Binder design against a nuclear transport factor 2 family protein

The site on this nuclear transport factor 2 family protein from Propionibacteriales mixes methionines, aromatic rings and other nonpolar groups with acidic and basic side chains. A binder has to cover the greasy surface without stranding a charge away from water or setting like charges together. Here the candidate is a 64-residue minibinder.

Target: MEAAVNKQAAINGYAAFSAMDPEAAMKDISDSILWVVGGNNLLTGEYVGKQAVGDLWMKIVEKGFKTTPREFIAEGDKVVVLCDTELDGELGQTADVLSYDAEGKLVRFDTFGDEAVLDRVFPI

Starting binder: SIEDELRRKLFIPKLKYYLIENDDDEDESPERKRRRLRHVQRLVDGARRELEEELREVRRRRGQ

Predicted complex (target, then binder):
């Protein structure tokens, strides 16, 4: 969709997640979502569809995951979100890259910057 | 913090409810699915009550 529409969808999604409202957090996520986790840990891989993403969310929230978005930068079909994070008491920062389709649904999520923390919290 | 723990206690069963509600498992009977949803709903209700009580206590300590 248009960048301003995508940006607002991203803002709404992060706010819903922080408010502990999973239905609202999933609202603008495509049924075909691809969520990518990097690093070399138990969570590393690709999560396809809302069921797999929800399972991932439960695992990280169980370990105290919190994310505070500081800036939303939208261009074309993408929104980059700069976040301060906490996981298992460890502070970090991420850049999240959100890709939207023509219907304004999130079809791809890539996160960068948290691999070392994920590797420590979810060791192989 | 106590508030962070209670928010996690609320988020997880709410997410489980959402995932069960949207699960396409054709092998599960409708009755078993309703029972699972009812059980998780009770967890949501309990966790919401605990969080609301903590937030009211925080307001009370602040004189609100």
């Amino acid at each position: 969709m248009e960048a301003a529409v995508n940006k607002q969808a991203a803002i709404n999604g992060y706010a819903a997640f922080s408010a502990m409202d999973p239905e609202a957090a999933m609202k603008d996520i495509s049924d075909s979502i691809l969520w990518v986790v990097g690093g070399n840990n138990l969570l590393t891989g690709e999560y396809v569809g809302k069921q797999a993403v929800g399972d991932l969310w439960m695992k990280i929230v169980e370990k105290g995951f919190k994310t505070t978005p500081r800036e939303f930068i939208a261009e074309g079909d993408k929104v980059v979100v700069l976040c301060d994070t906490e996981l298992d008491g460890e502070l970090g920062q991420t850049a999240d890259v959100l890709s939207y389709d023509a219907e304004g649904k999130l079809v791809r999520f890539d996160t960068f910057g948290d691999e070392a923390v994920l590797d420590r919290v979810f060791p192989i | 913090s106590i508030e962070d723990e209670l928010r996690r206690k609320l988020f997880i069963p709410k997410l489980k409810y959402y995932l069960i509600e949207n699960d396409d498992d054709e092998d599960e009977s409708p009755e078993r699915k309703r029972r699972r949803l009812r059980h998780v709903q009770r967890l949501v209700d309990g966790a919401r009550r605990e969080l609301e009580e903590e937030l009211r206590e925080v307001r009370r300590r602040r004189g609100q």

Every structure and outcome below is computed, with a prediction standing in for an assay. The binder's first helix lies against target helices and an adjoining loop. Substitutions are always in the binder, and each design is built on and compared with the incumbent, the best so far, initially the starting binder.

Design 1. K to E at position 14. K14 hydrogen-bonds to the backbone of target M20 and rests on P22. With this substitution, predicted association seems to deteriorate sharply. No reliable pose emerges. Glutamate cannot donate that hydrogen bond, and nearby target D21 may repel it.

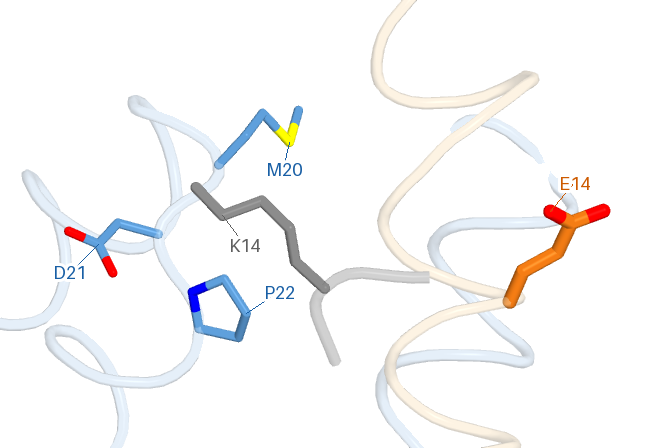
K to E at position 14, overlaid on the earlier pose near target M20, D21 and P22, with the old side chain gray, the new one orange and target residues blue. These views use one predicted model apiece and draw its polar contacts as dashes; the description keeps to bonds found in a majority of the models.

Design 2. R to K at position 8, Y to W at 18, and L to F at 19. R8 hydrogen-bonds to the target V61 backbone and touches V61 and E62; Y18 meets target E23 and M26; L19 lies against target Q51 and G54, its backbone hydrogen-bonded to Q51. On this prediction, binding would be much weaker. The placement is uncertain, and blame cannot be divided among the substitutions.

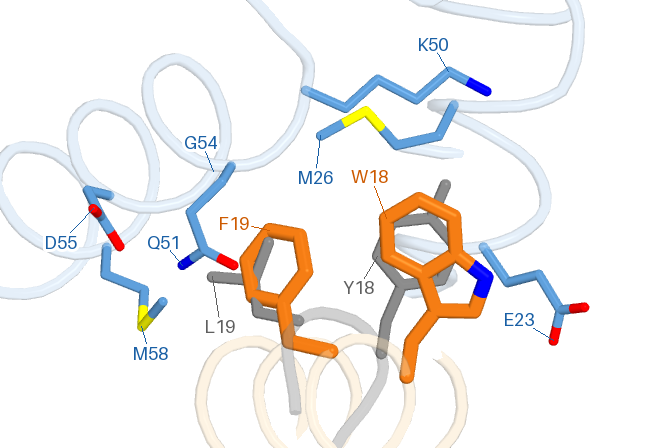
L to F at 19 and Y to W at 18, near target E23, M26, Q51 and G54.

Design 3. F to M at position 11. F11 nestles among target F17, M20, P22 and V61. Predicted affinity is retained, and the incumbent stays. Methionine reaches the same residues, suggesting that nonpolar bulk matters here more than aromaticity.

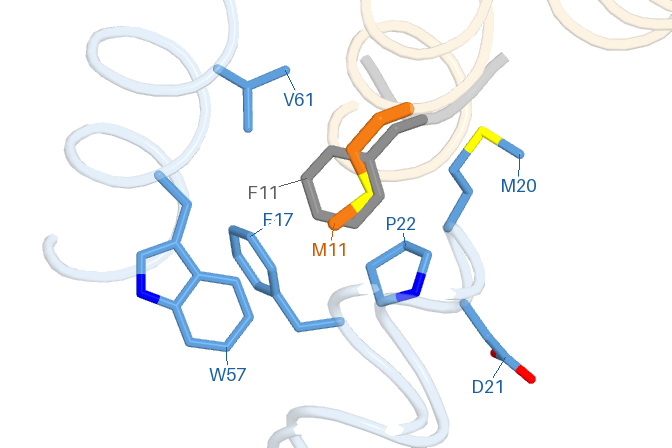
F to M at 11, among target F17, M20, P22 and V61.

Design 4. D to Y at position 4, R to E at 8, and L to F at 19. D4 forms a salt bridge with target K66, R8 meets target V61 and E62, and L19 covers target Q51 and G54. Relative to the incumbent, computed affinity is greatly lowered. The model settles on no pose. The removed salt bridge, an acid near target E62 and the ring shared with design 2 are all possible causes.

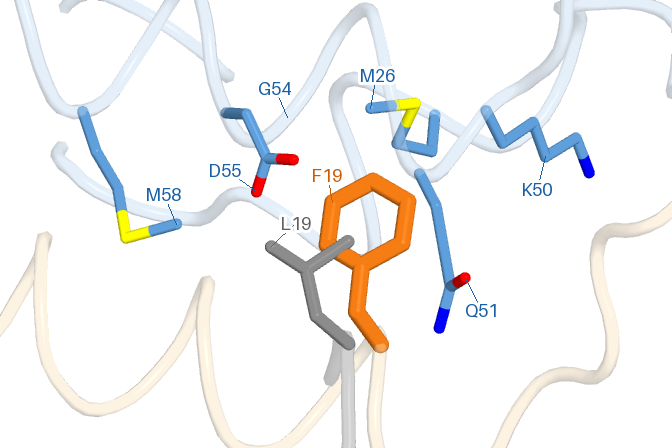
L to F at 19, near target Q51, G54 and M58.

Design 5. I to T at position 12. I12 sits against target M58, V61 and E62. This variant is predicted to bind far worse. It has no dependable pose; smaller, polar threonine probably covers the methionine and valine poorly.

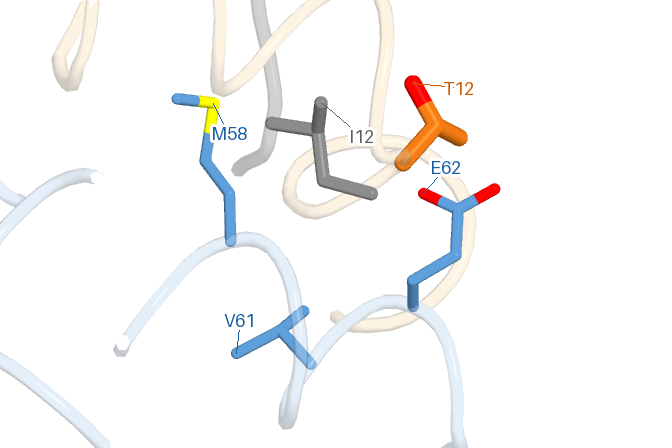
I to T at 12, overlaid on the earlier pose beside target M58, V61 and E62.

Design 6. R to K at position 7, F to L at 11, and L to R at 15. R7 leans on target M20, F11 occupies the patch around target F17, and L15 contacts target P22, G54, W57 and M58. In the model, this binder badly underperforms the incumbent. Its position is unresolved. Burying a charge at 15 is a plausible cause, though not isolated.

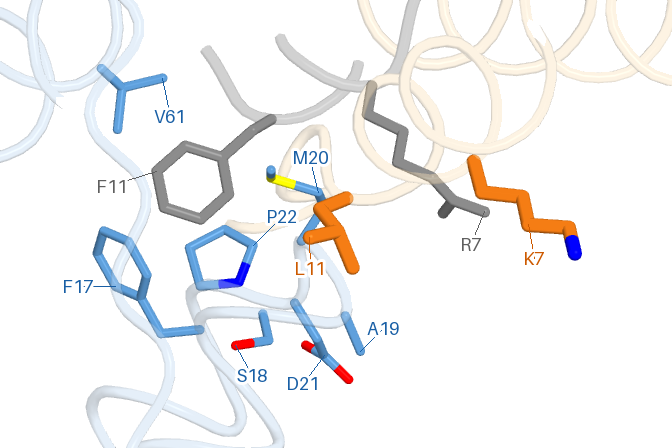
F to L at 11 and R to K at 7, overlaid on the earlier pose near target F17, M20 and V61.

Design 7. R to K at position 8, L to Q at 15, and L to R at 19. R8 touches target V61 and E62, while the leucines cover the target around W57 and G54. Predicted association seems to deteriorate severely. No trustworthy pose is found. Making both leucines polar may remove the drive to bury this face.

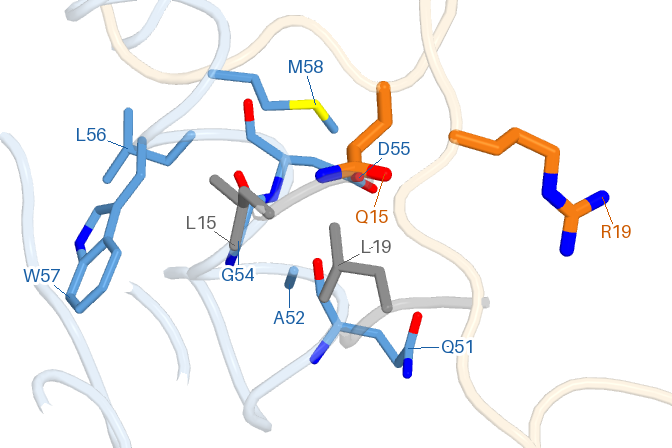
L to Q at 15 and L to R at 19, overlaid on the earlier pose near target Q51, G54, W57 and M58.

Design 8. I to R at position 2. I2 has no persistent target contact. On this prediction, binding would be stronger, and this design becomes the incumbent. R2 makes no lasting contact either, while binder R8 shifts from target E62 to G64. The contacts do not explain the gain.

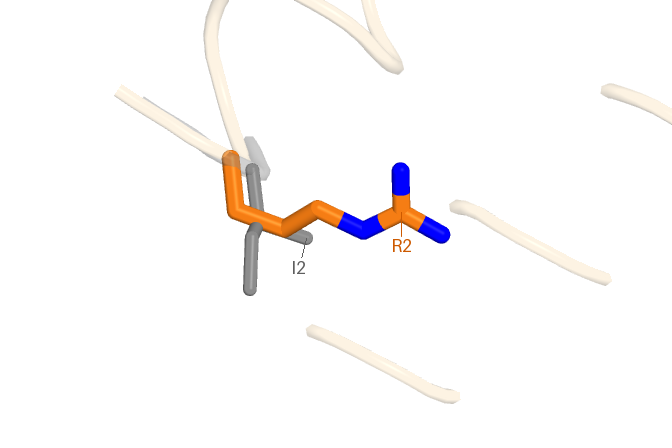
I to R at 2, with no target residue close enough to draw.

Design 9. L to Y at position 19. L19 lies against target Q51 and G54. Computed affinity is greatly diminished. Yet tyrosine hydrogen-bonds to the backbone of target Q51, G54 and D55 and to the D55 side chain, and reaches M58. Meanwhile, binder I12 leaves target V61, binder L15 leaves target W57, and binder E21 approaches the like-charged target E23. The ring may lever the helix off its nonpolar seat, which would also fit the phenylalanine variants.

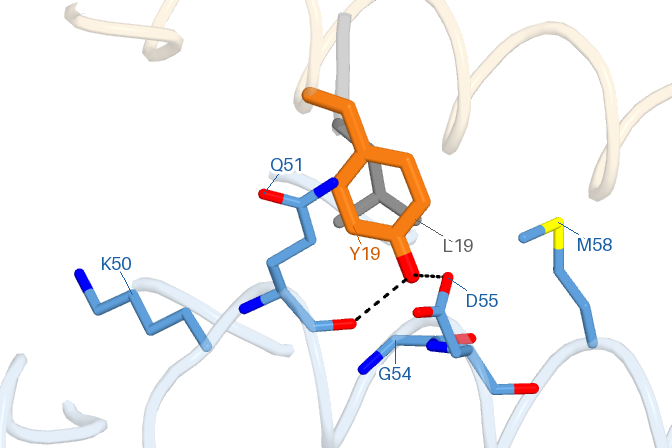
L to Y at 19, near target Q51, G54, D55 and M58.

Design 10. R to A at position 8, L to H at 10, and K to T at 14. R8 touches target V61 and G64, L10 touches target M20, and K14 bonds to the M20 backbone. Relative to the incumbent, predicted affinity is lowered. A8 only grazes target V61, binder H10 and R7 lose M20, and T14 keeps target P22 without the hydrogen bond. A looser hold on the M20 loop may be responsible.

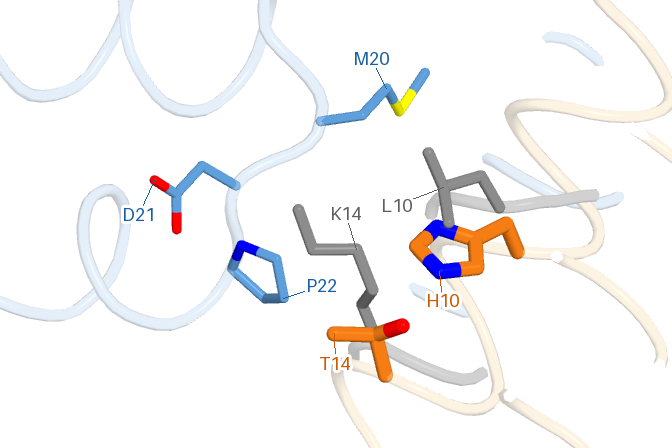
K to T at 14 and L to H at 10, near target M20, D21 and P22.

Design 11. L to Y at position 10. L10 rests on target M20. The variant is expected to bind about equally, so the incumbent stands. Tyrosine keeps the contact, and apparently either side chain can cover this methionine.

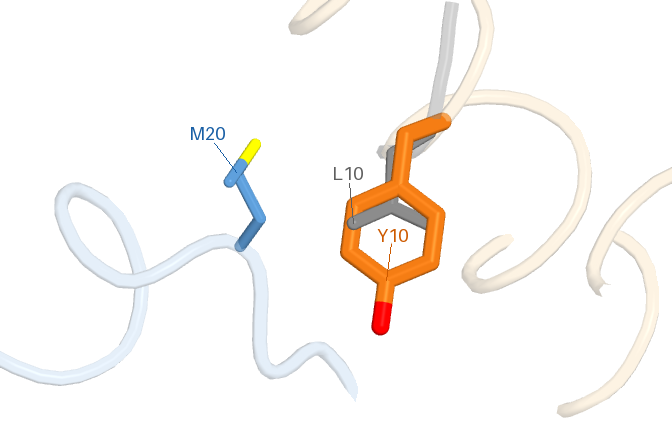
L to Y at 10, beside target M20.

Design 12. K to V at position 14. K14 contacts target P22 and the M20 backbone. This binder underperforms the incumbent in the prediction. Valine keeps P22 but loses the hydrogen bond, which supports the need for a long donor here, as the glutamate and threonine variants also suggest.

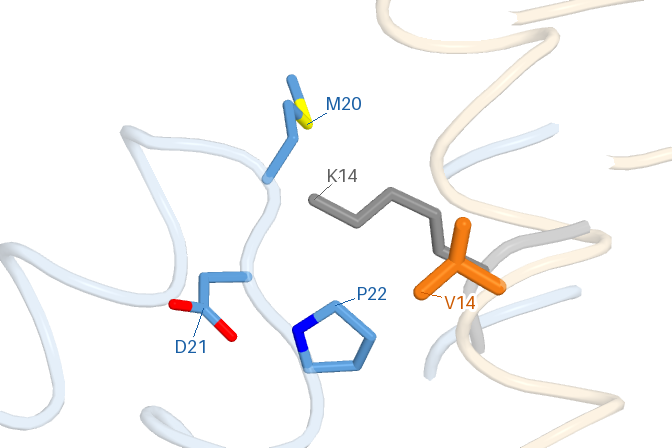
K to V at 14, near target M20, D21 and P22.

Design 13. E to D at position 26. Binder E26 sits in a loop without steady target contact. Predicted association seems to hold, and the incumbent is kept. D26 likewise stays clear, consistent with a conservative change outside the interface.

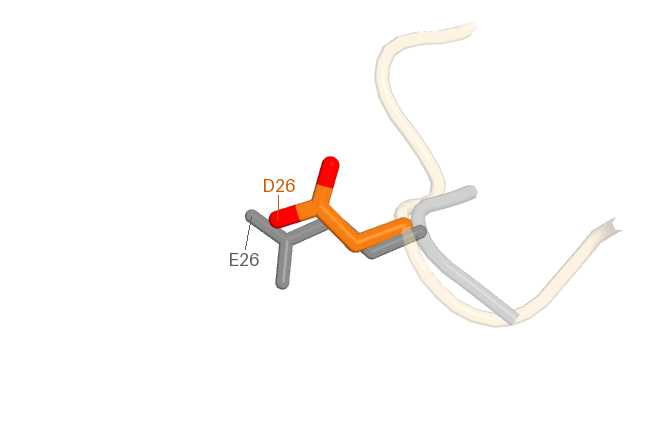
E to D at 26, with no target residue in drawing range.

Design 14. R to A at position 8, L to H at 10, and K to R at 14. The old residues touch target V61 and G64, M20, and M20 and P22, respectively. On this prediction, binding would be weaker. R14 preserves the backbone hydrogen bond and adds a salt bridge to target D21, but H10 again loses M20 and A8 makes only glancing contact. Suspicion falls on the substitutions shared with design 10.

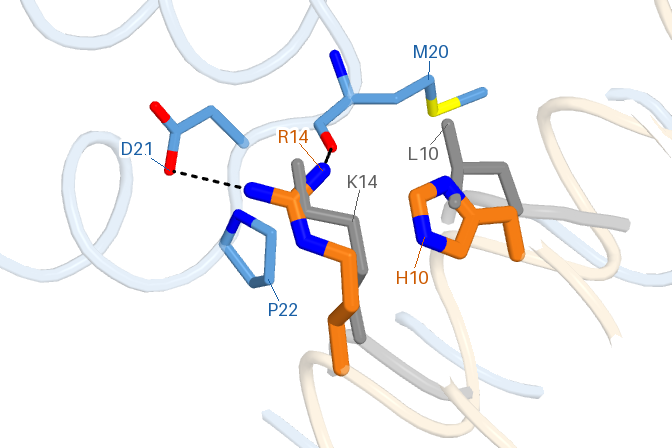
K to R at 14 and L to H at 10, near target M20, D21 and P22.

Design 15. L to Q at position 51. Binder L51, in the second helix, touches target M20. Computed affinity is diminished. Glutamine loses that contact, while binder D4 nears target E86 and binder R7 nears target K66, both like-charge pairs. The leucine probably helps enclose M20.

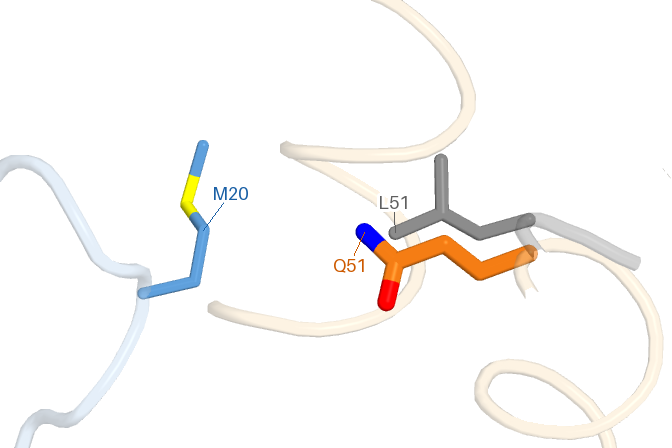
L to Q at 51, near target M20.

Design 16. R to A at position 8, L to Y at 10, and Y to W at 18. R8 touches target V61 and G64, L10 target M20, and Y18 target E23 and M26. Predicted affinity is raised, making this the incumbent. A8 keeps V61 and Y10 keeps M20. W18 adds target P22 and K50 and hydrogen-bonds to E23. Broader coverage may help, but only Y10 has been tried alone, and it was neutral. With A8 tolerated here, H10 looks the likelier liability in designs 10 and 14.

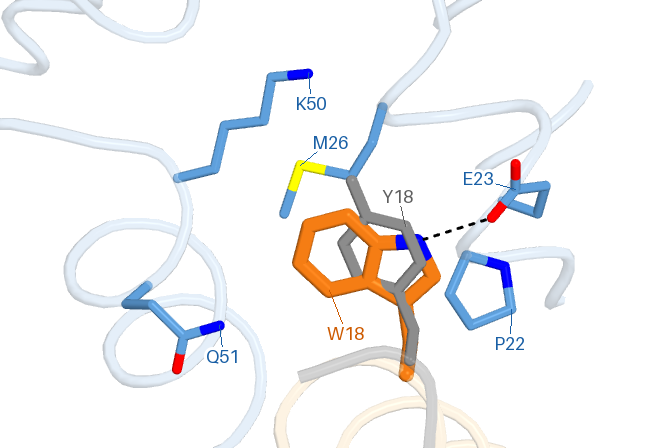
Y to W at 18, among target P22, E23, M26 and K50.

Design 17. I to M at position 12, L to K at 15, and L to Q at 51. I12 meets target V61 and E62, L15 meets target P22, W57 and M58, and L51 now just brushes target M20. The variant is predicted to bind far worse. No credible pose results. As in designs 6 and 7, a polar residue at 15 is suspect, although glutamine at 51 was already costly alone.

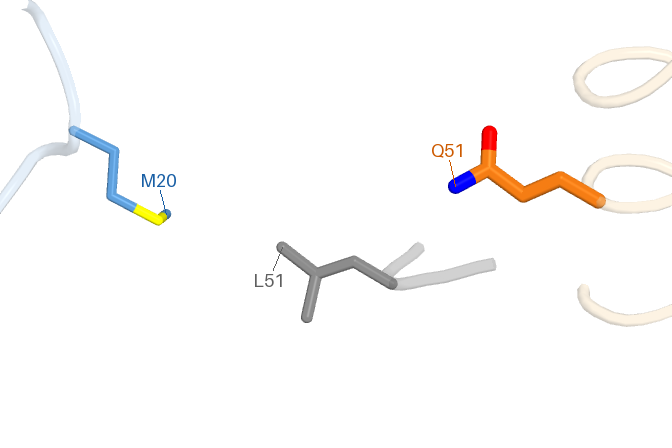
L to Q at 51, overlaid on the earlier pose near target M20.

Design 18. Y to L at position 10, W to Y at 18, and E to Y at 54. Y10 covers target M20, W18 spans target P22, E23, M26 and K50, and binder E54 has no regular contact. In the model, this binder performs like the incumbent, which stays. L10 keeps M20, Y18 gives up K50 and the hydrogen bond, and Y54 remains unengaged. Tryptophan therefore seems dispensable, leaving A8 a possible source of the earlier gain, unless Y54 compensates.

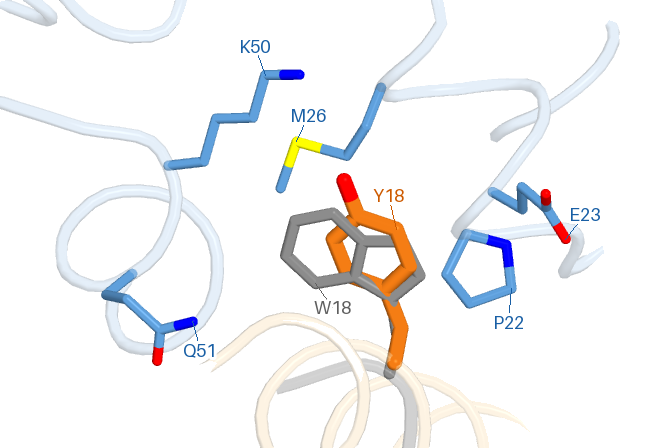
W to Y at 18, near target P22, E23, M26 and K50.

The best overall is design 16, carrying R2, A8, Y10 and W18. It is predicted to bind far better than the starting binder, with a confidently modelled interface.

Final binder: SREDELRAKYFIPKLKYWLIENDDDEDESPERKRRRLRHVQRLVDGARRELEEELREVRRRRGQ

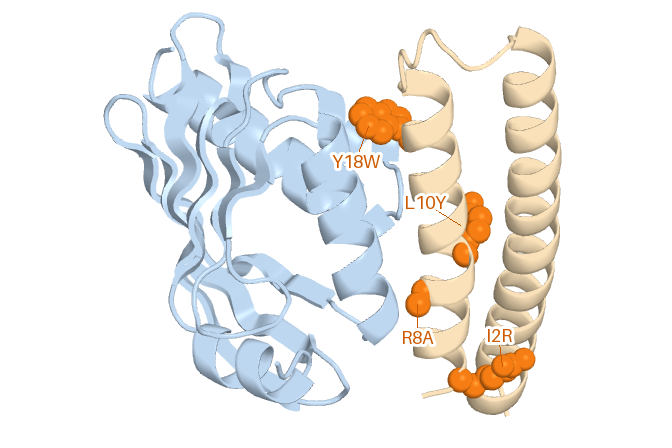
The final complex, with the target pale blue, the binder pale orange and side chains that differ from the start as orange spheres.

The predictions favor a nonpolar helix face against target F17, M20, P22, W57, M58 and V61. On the binder, that means phenylalanine or methionine at 11, isoleucine at 12, and leucine at 15 and 19, although 15 was only changed alongside other positions. Target M20 is best served by leucine or tyrosine at binder position 10, leucine at 51, and a long hydrogen-bond donor such as lysine at 14. Position 18 accepts tyrosine or tryptophan, alanine suffices at 8, and arginine at 2 helps for unexplained reasons. The predictions disfavor polar replacements at 12, 15 and 51, acidic or short side chains at 14, probably histidine at 10, and aromatic rings at 19, even one that adds hydrogen bonds.